Editing a nanobody against a KTSC domain-containing protein

The starting design was a 119-residue nanobody (VHH) that sat against a largely helical patch of a KTSC domain-containing protein from Actinomycetota. All structures and changes in binding described here came from computation, with no measurement behind them.

Target sequence: MIDVRMVPVASSNLAEVGYEGGNLYVRFRSGGLYVYSGVPPATHAALMGAASKGSYLHRFVKLFHPCRRVG

Starting nanobody: QVQLQESGGGLVQAGGSLRLSCAASGSDTPIDLMGWYRQAPGKLRELVAAILIDGRTRYADSVKGRFTISRDNAKNTVYLQMNSLKAEDTAVYYCNALLVIRGPIYDYWGQGTQVTVSS

Predicted structure:
């Protein structure tokens, strides 16, 4: 059970996003829950404001931050 | 609107060094992400190195320890210092810039610069 507030997002690939303590949590519409570590708050804010959150995640988060599945 | 101009490519012996530069013009804001990709004949374009405006970097495994990416935000210029060059580094190197303006991501590419490593 994840204890981070998850916010639904408008995206073809992402369902929900959460952020706590430098950890960016992403639930994909395919069902997986992943965490990206070491993500600055400004990067989380930019993701939430992006026109395509999937593209932003791919180009600005996934490339620079380690990821693990947590659900 | 944004134009990217690469320079610094050329012919170099294996074990040698080159420094690539890429200057971005036509942007009113600092570029959010700048980087280098390369493409050898018959191969897909691949990431070499990328750097965010705040200095976070990513390197391809094949170049770690040999290549260093850096940027000068005031000049909107990215550099790639390539040391200990190998024949497999031979490729056209492309500068890439990503700009986020009020949500949308804008993707720009340079025309490329040839790097040739001879033995």
């Amino acid at each position: 059970m994840i204890d981070v507030r998850m916010v639904p997002v408008a995206s073809s690939n992402l369902a929900e996003v959460g952020y706590e303590g430098g950890n960016l949590y992403v639930r994909f519409r395919s069902g997986g829950l992943y965490v990206y570590s070491g993500v600055p708050p400004a990067t989380h804010a930019a993701l939430m404001g992006a026109a395509s959150k999937g593209s932003y995640l791919h180009r600005f988060v996934k490339l620079f931050h380690p990821c693990r599945r947590v659900g | 609107q944004v134009q990217l101009q690469e320079s610094g490519g050329g012919l170099v012996q294996a074990g040698g060094s080159l420094r690539l530069s890429c200057a971005a013009s036509g942007s009113d804001t600092p570029i959010d992400l700048m980087g280098w990709y390369r493409q050898a004949p018959g191969k897909l374009r691949e990431l070499v190195a990328a750097i965010l405006i705040d200095g976070r970097t990513r390197y391809a495994d094949s170049v770690k320890g040999r290549f260093t990416i850096s940027r000068d935000n005031a000049k909107n210029t990215v550099y790639l210092q390539m040391n200990s060059l190998k024949a497999e580094d031979t490729a056209v190197y492309y500068c890439n810039a990503l700009l986020v303006i009020r949500g949308p991501i804008y993707d720009y590419w340079g025309q490329g610069t040839q790097v040739t490593v001879s033995s």

Residues are numbered sequentially along each chain, without an antibody numbering scheme. All three CDRs met the target, with nanobody L33, A50, L52, L98, V100 and I105 gathered around the target's F60 and F64. Nearby, nanobody R56, R58 and D107 made polar contacts, as did the backbone of G103. Each design was made from, and compared with, the best one so far, called the template. Edits always refer to the nanobody.

1. R56S/L98E changed two contact residues. R56, in CDR2, had rested against target P40 and H65 and hydrogen-bonded to T43 and H65, while L98, in CDR3, had lain against target R59 and F60. The pair was predicted to impair binding severely and was dropped. No reliable bound arrangement emerged. Serine lacks arginine's reach, and glutamate would put a charge beside an aromatic ring, so either edit could have been responsible.

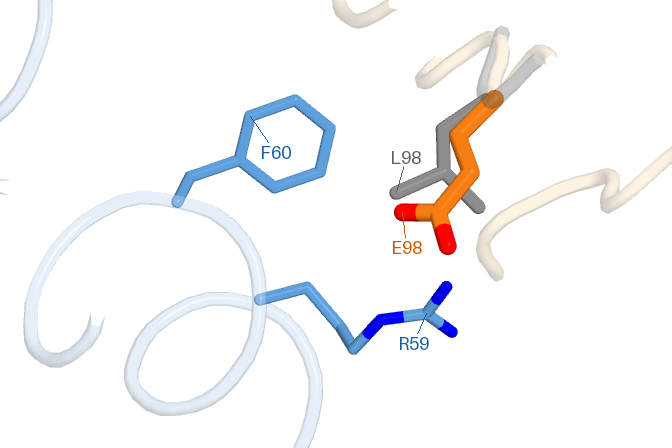
L98E laid onto the template's pose near target R59 and F60, with the old side chain gray, the new one orange and target residues blue. Each close-up shows one of several predicted models, with close polar atoms joined by dashes; the text follows the consensus of the predictions, so the two can differ.

2. R56I replaced only the arginine that had reached target P40, T43 and H65. This was computed to be highly unfavorable, leaving the starting design as the template. The nanobody's placement on the target became uncertain. Isoleucine is shorter and has no side-chain hydrogen-bond donors, which suggests that hydrophobic bulk could not stand in for arginine's long, polar reach.

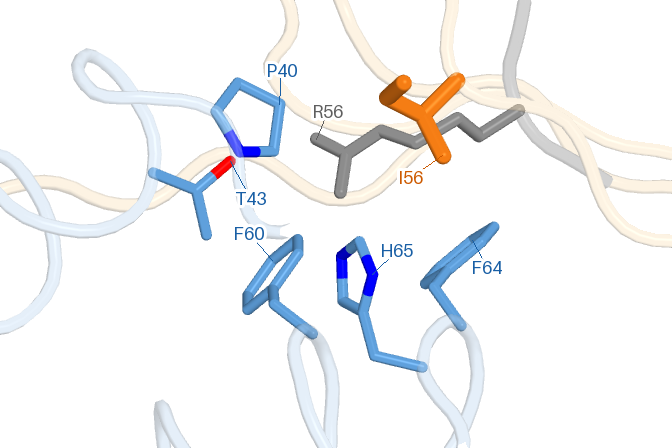
R56I with target P40, T43, F60, F64 and H65.

3. D107E lengthened the CDR3 acid that had formed a salt bridge with target R59. It was predicted to improve binding greatly, and this design became the template. E107 made the same salt bridge, so no new partner accounted for the gain. The extra methylene may have let the carboxylate meet the arginine at a better distance or angle.

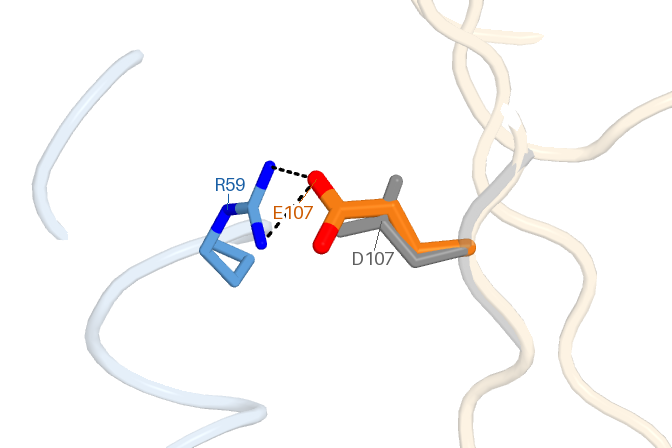
D107E beside target R59.

4. D32F/L98I altered D32 in CDR1, which had leaned on target F60, and L98, which had touched both R59 and F60. The calculation found the combination strongly unfavorable, and it was set aside. The complex could not be modelled with confidence. A phenyl ring at 32 might have crowded F60, or isoleucine's branch near the backbone might have spoiled the fit at 98, but the two effects could not be separated.

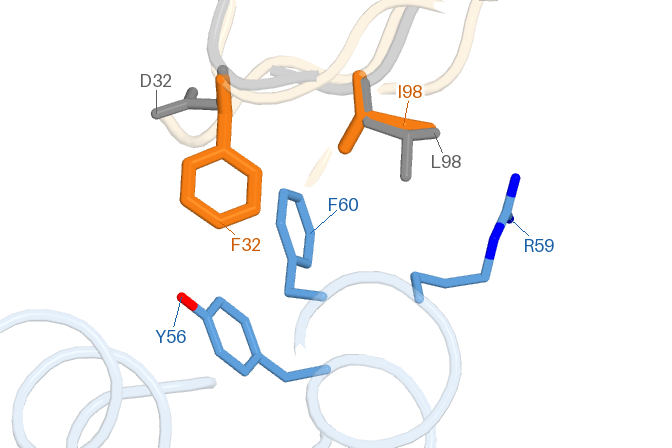
D32F/L98I laid onto the template's pose, with target Y56, R59 and F60.

5. L33I/P104L edited the CDR1 leucine that had contacted target F60 and F64, along with the CDR3 proline next to target A51. Predicted binding was badly impaired, so the template stood. There was no dependable pose to inspect. Isoleucine has leucine's volume but a different shape, which could matter against two aromatic rings, and replacing proline could have changed the loop. Neither edit was tested alone.

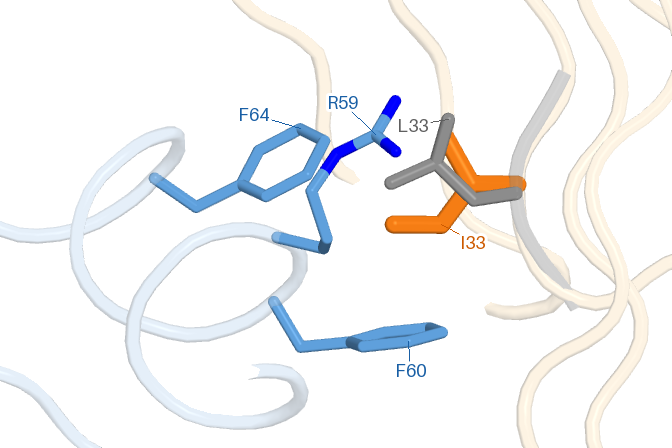
L33I near target R59, F60 and F64.

6. D54Y put an aromatic ring at a CDR2 position that had only grazed target P40. The edit was computed to be about neutral and was not kept. Y54 settled against target P40 and H65 and hydrogen-bonded to H65. Nanobody R56 gained a hydrogen bond to the backbone of target F64, and V100 picked up target Y56. However, R56 lost its contact with P40 and its bond to T43, and framework L47 came away from target L63. The gains and losses seem to have cancelled.

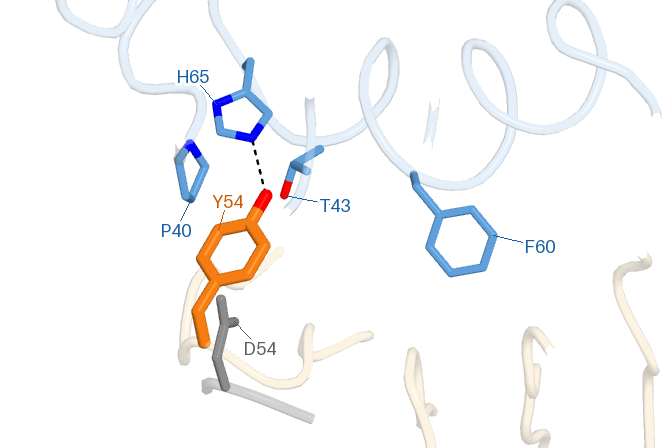
D54Y with target P40, T43, F60 and H65.

7. L33V/I105V shortened two hydrophobic side chains. L33 had met target F60 and F64, and I105 in CDR3 had lain across target S55, Y56 and F60. Together the edits were predicted to impair binding sharply, and both were discarded. The model gave no trustworthy placement. Trimming two neighbors of F60 may have left gaps around its ring, though the share of each edit was unknown.

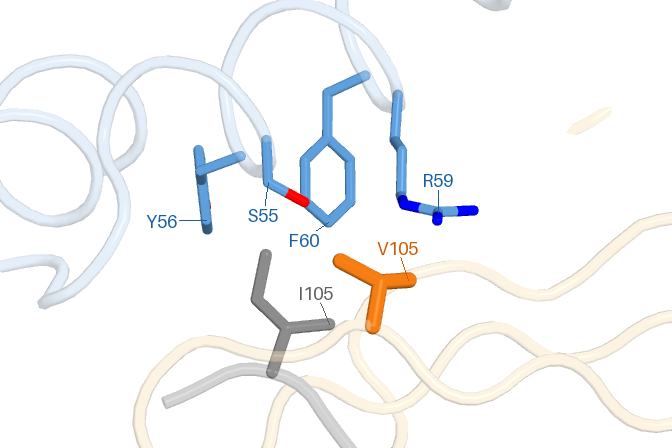
I105V among target S55, Y56, R59 and F60.

8. R56G removed the side chain that had spanned target P40, T43 and H65. It was computed to be unfavorable, and the template stayed as it was. G56 only brushed target F64, with all the arginine's hydrogen bonds gone. As with isoleucine, losing those interactions was the likely cost. The contacts did not show why the predicted penalty was milder for glycine.

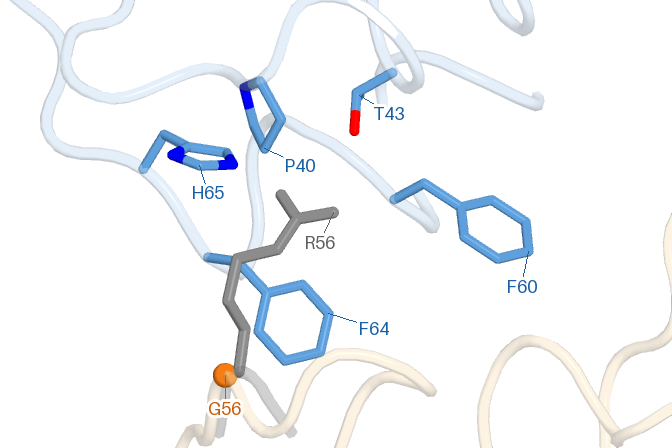
R56G with target P40, T43, F60, F64 and H65.

9. I105M/E107P changed the CDR3 isoleucine that had covered target S55, Y56 and F60 and the glutamate paired with target R59. A large impairment of binding was predicted, and neither edit went forward. No well-defined complex resulted. Proline cannot form a salt bridge and restricts the backbone, making it a plausible cause, but the more flexible methionine could also have fitted poorly.

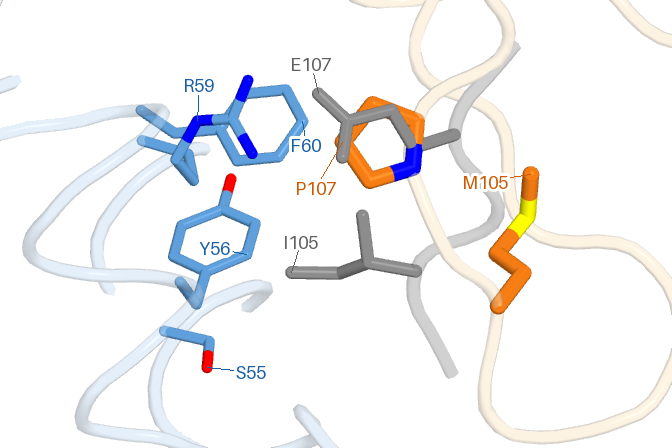
I105M/E107P laid onto the template's pose, with target S55, Y56, R59 and F60.

10. L52P replaced the CDR2 leucine that had nestled against target F60 and F64. This single edit was computed to be very unfavorable and was dropped. P52 still touched F64 but no longer reached F60, and nanobody R56 lost its hydrogen bond to target T43. Proline probably fitted the aromatic pair less well, and its constrained backbone may also have shifted the loop carrying R56.

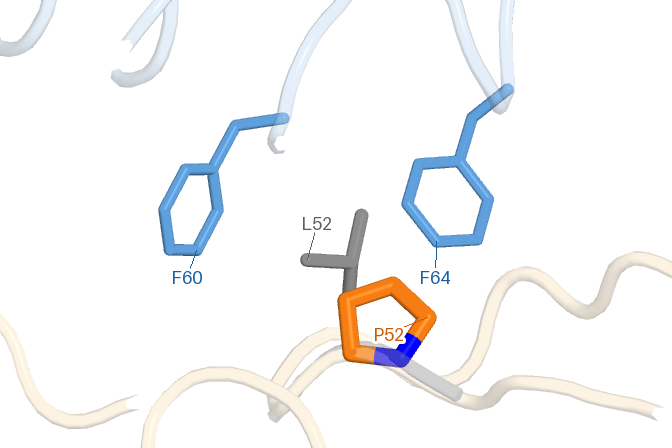
L52P beside target F60 and F64.

11. R56H/G103M exchanged the arginine that had bonded to target T43 and H65, and the CDR3 glycine whose backbone had hydrogen-bonded to that of target A51. The design was predicted to impair binding heavily, so the template was retained. Its position on the target was unresolved. Histidine can form hydrogen bonds but falls short of arginine's length, in keeping with the other replacements at 56. A side chain at 103 might also have disturbed the close backbone approach.

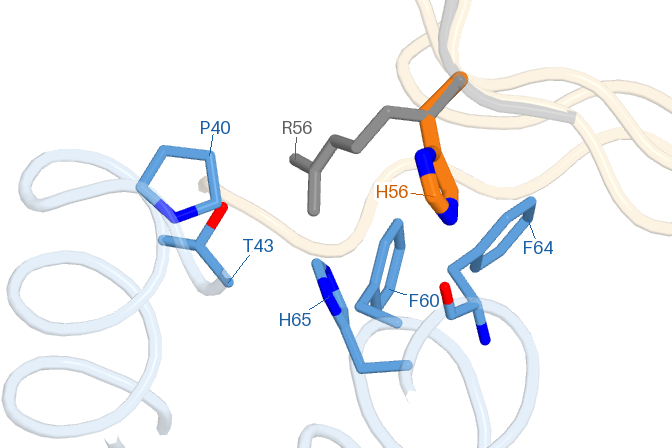
R56H laid onto the template's pose, with target P40, T43, F60, F64 and H65.

12. T57I made a CDR2 residue more hydrophobic at a spot that had only skimmed target F64. The edit was computed to be favorable, and it joined D107E in the template. I57 had the same marginal contact with F64, so the interface contacts did not explain the result. An indirect effect on the neighboring nanobody residues R56 and R58 was one possibility.

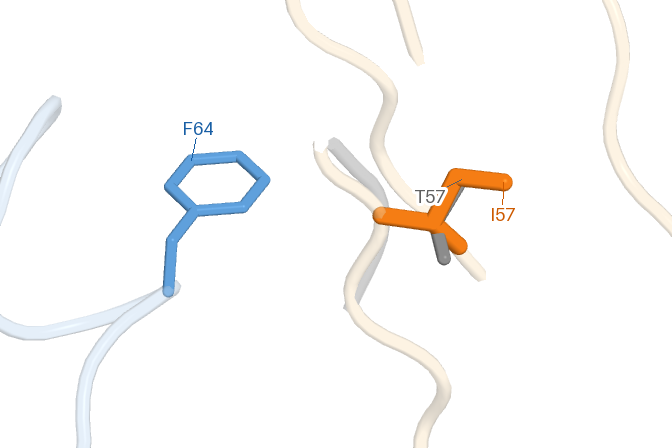
T57I near target F64.

13. L52W placed a large aromatic side chain where leucine had contacted target F60 and F64. It was predicted to impair binding drastically and was not adopted. The nanobody could not be placed reliably. Tryptophan may simply have been too big, and since proline had also fared poorly, the position appeared to depend on leucine's size and shape as well as its hydrophobicity.

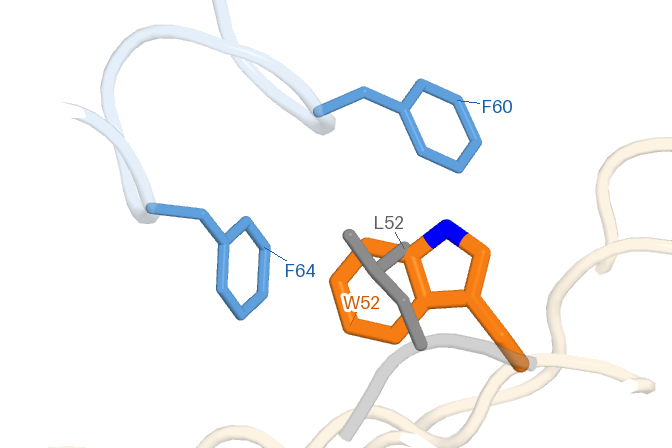
L52W beside target F60 and F64.

14. D32E/P104V lengthened the CDR1 acid beside target F60 and replaced the CDR3 proline that had rested on target A51. This pair was predicted to improve binding, and both edits entered the template. E32 remained against F60, while V104 made only a faint contact with A51. With no new contact to point to, a better fit at 32 or a more relaxed CDR3 were only guesses, and neither edit could be credited alone. The result did show that proline was not essential at 104.

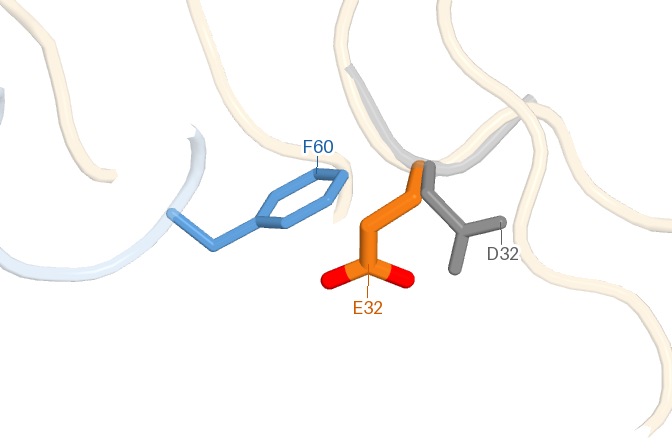
D32E next to target F60.

15. I101P introduced a proline at a CDR3 position that had made no consistent contact with the target. Predicted binding was essentially unchanged, and the edit was left out. P101 also stayed clear of the target, although the adjacent V100 gained a contact with target Y56. The loop apparently accommodated proline here, without any evident benefit from the added contact.

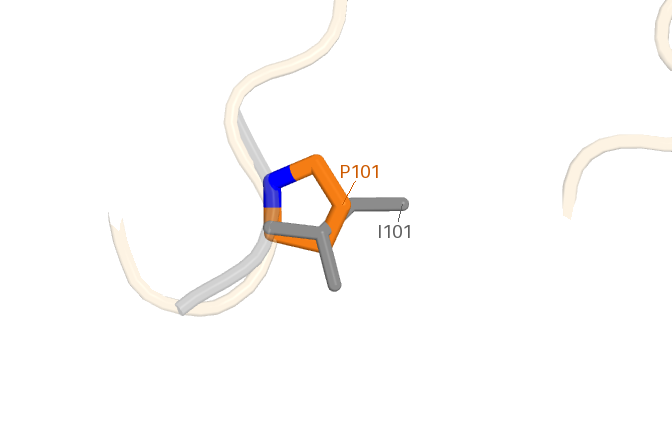
I101P, with no target residue close enough to be drawn.

16. L99I swapped a CDR3 leucine that had no regular partner on the target for its isomer. The change was computed to be neither favorable nor unfavorable, so the template held. I99 likewise made no lasting contact. Although it lay between the contact residues L98 and V100, this side chain probably pointed away from the target, where its branching mattered little.

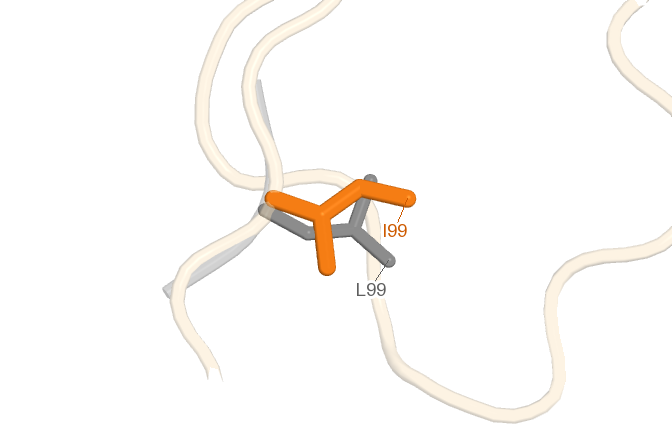
L99I, with no target residue near enough to appear.

17. T29F put a phenyl ring on a CDR1 position that had not engaged the target in any stable way. The prediction showed no appreciable change in binding, and the edit was not carried forward. F29 found no partner either. It was presumably too far from the target for the extra hydrophobic surface to be of use.

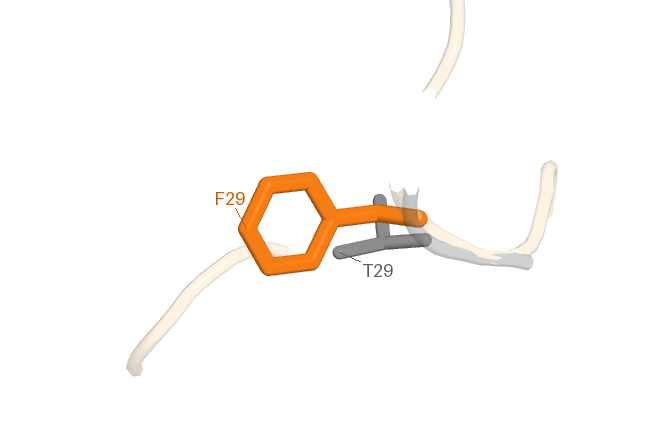
T29F, with no target residue in drawing range.

18. L52P/V100L changed the leucine against target F60 and F64 together with the CDR3 valine against F60. The combination was computed to be strongly unfavorable and was discarded. P52 kept only F64, and L100 contacted target Y56 in place of F60. Nanobody R56 moved onto target F64, giving up P40 and its hydrogen bonds to T43 and H65. L52P alone had already carried a large predicted penalty, so V100L evidently did not rescue it, but its own effect remained unknown.

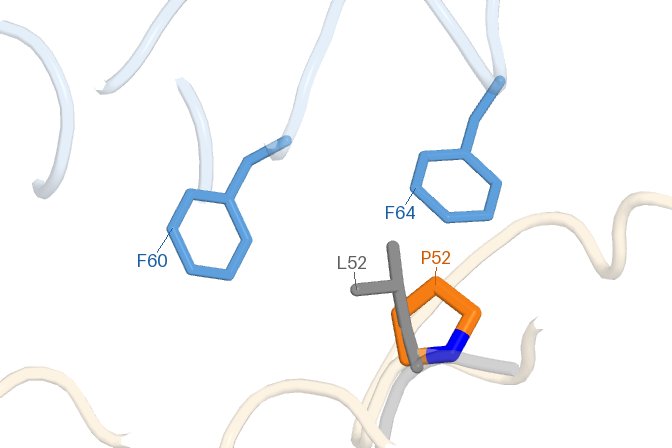
L52P with target F60 and F64.

The best design overall was design 14, which carried D32E/T57I/P104V/D107E. It was predicted to bind far better than the starting nanobody, and its interface was modelled with confidence.

Final nanobody: QVQLQESGGGLVQAGGSLRLSCAASGSDTPIELMGWYRQAPGKLRELVAAILIDGRIRYADSVKGRFTISRDNAKNTVYLQMNSLKAEDTAVYYCNALLVIRGVIYEYWGQGTQVTVSS

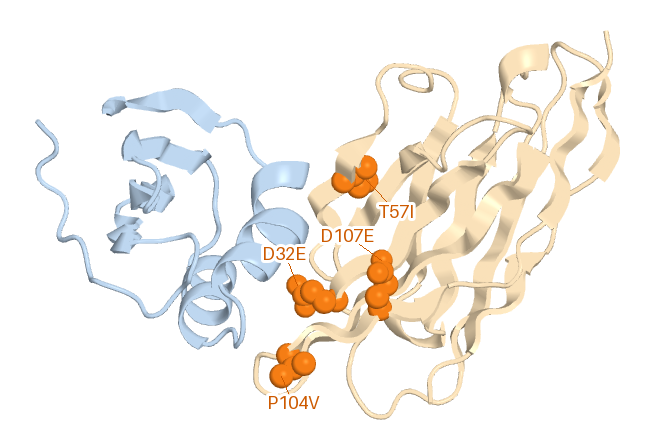
The whole final complex, with the target pale blue, the nanobody pale orange and the side chains that differ from the start as orange spheres.

For this target, the predictions favored a close-fitting, mostly aliphatic surface around its F60 and F64. Nanobody L33 and L52 touched both rings, L98, V100 and I105 met F60, and A50 met F64, with framework L47 against target L63. The evidence was most direct for leucine at 52. Positions 33, 98, 100 and 105 were changed only in pairs, all with poor predicted results, which made their original side chains the cautious choice.

Around that center, the predictions favored long polar side chains: arginine at 56 to reach target T43 and H65, and glutamate over aspartate at 107 to pair with target R59. The best design also retained the bond from nanobody R58, which was never edited, to the backbone of target L63, and the backbone bond between G103 and target A51. Isoleucine at 57 and the E32/V104 pair were computed to be favorable without adding contacts.

The edits tried at 29, 54, 99 and 101 made little predicted difference, even when new contacts appeared. What the predictions argued against was giving up the arginine at 56, putting proline or tryptophan at 52, and reshaping the hydrophobic side chains that enclosed the target's F60.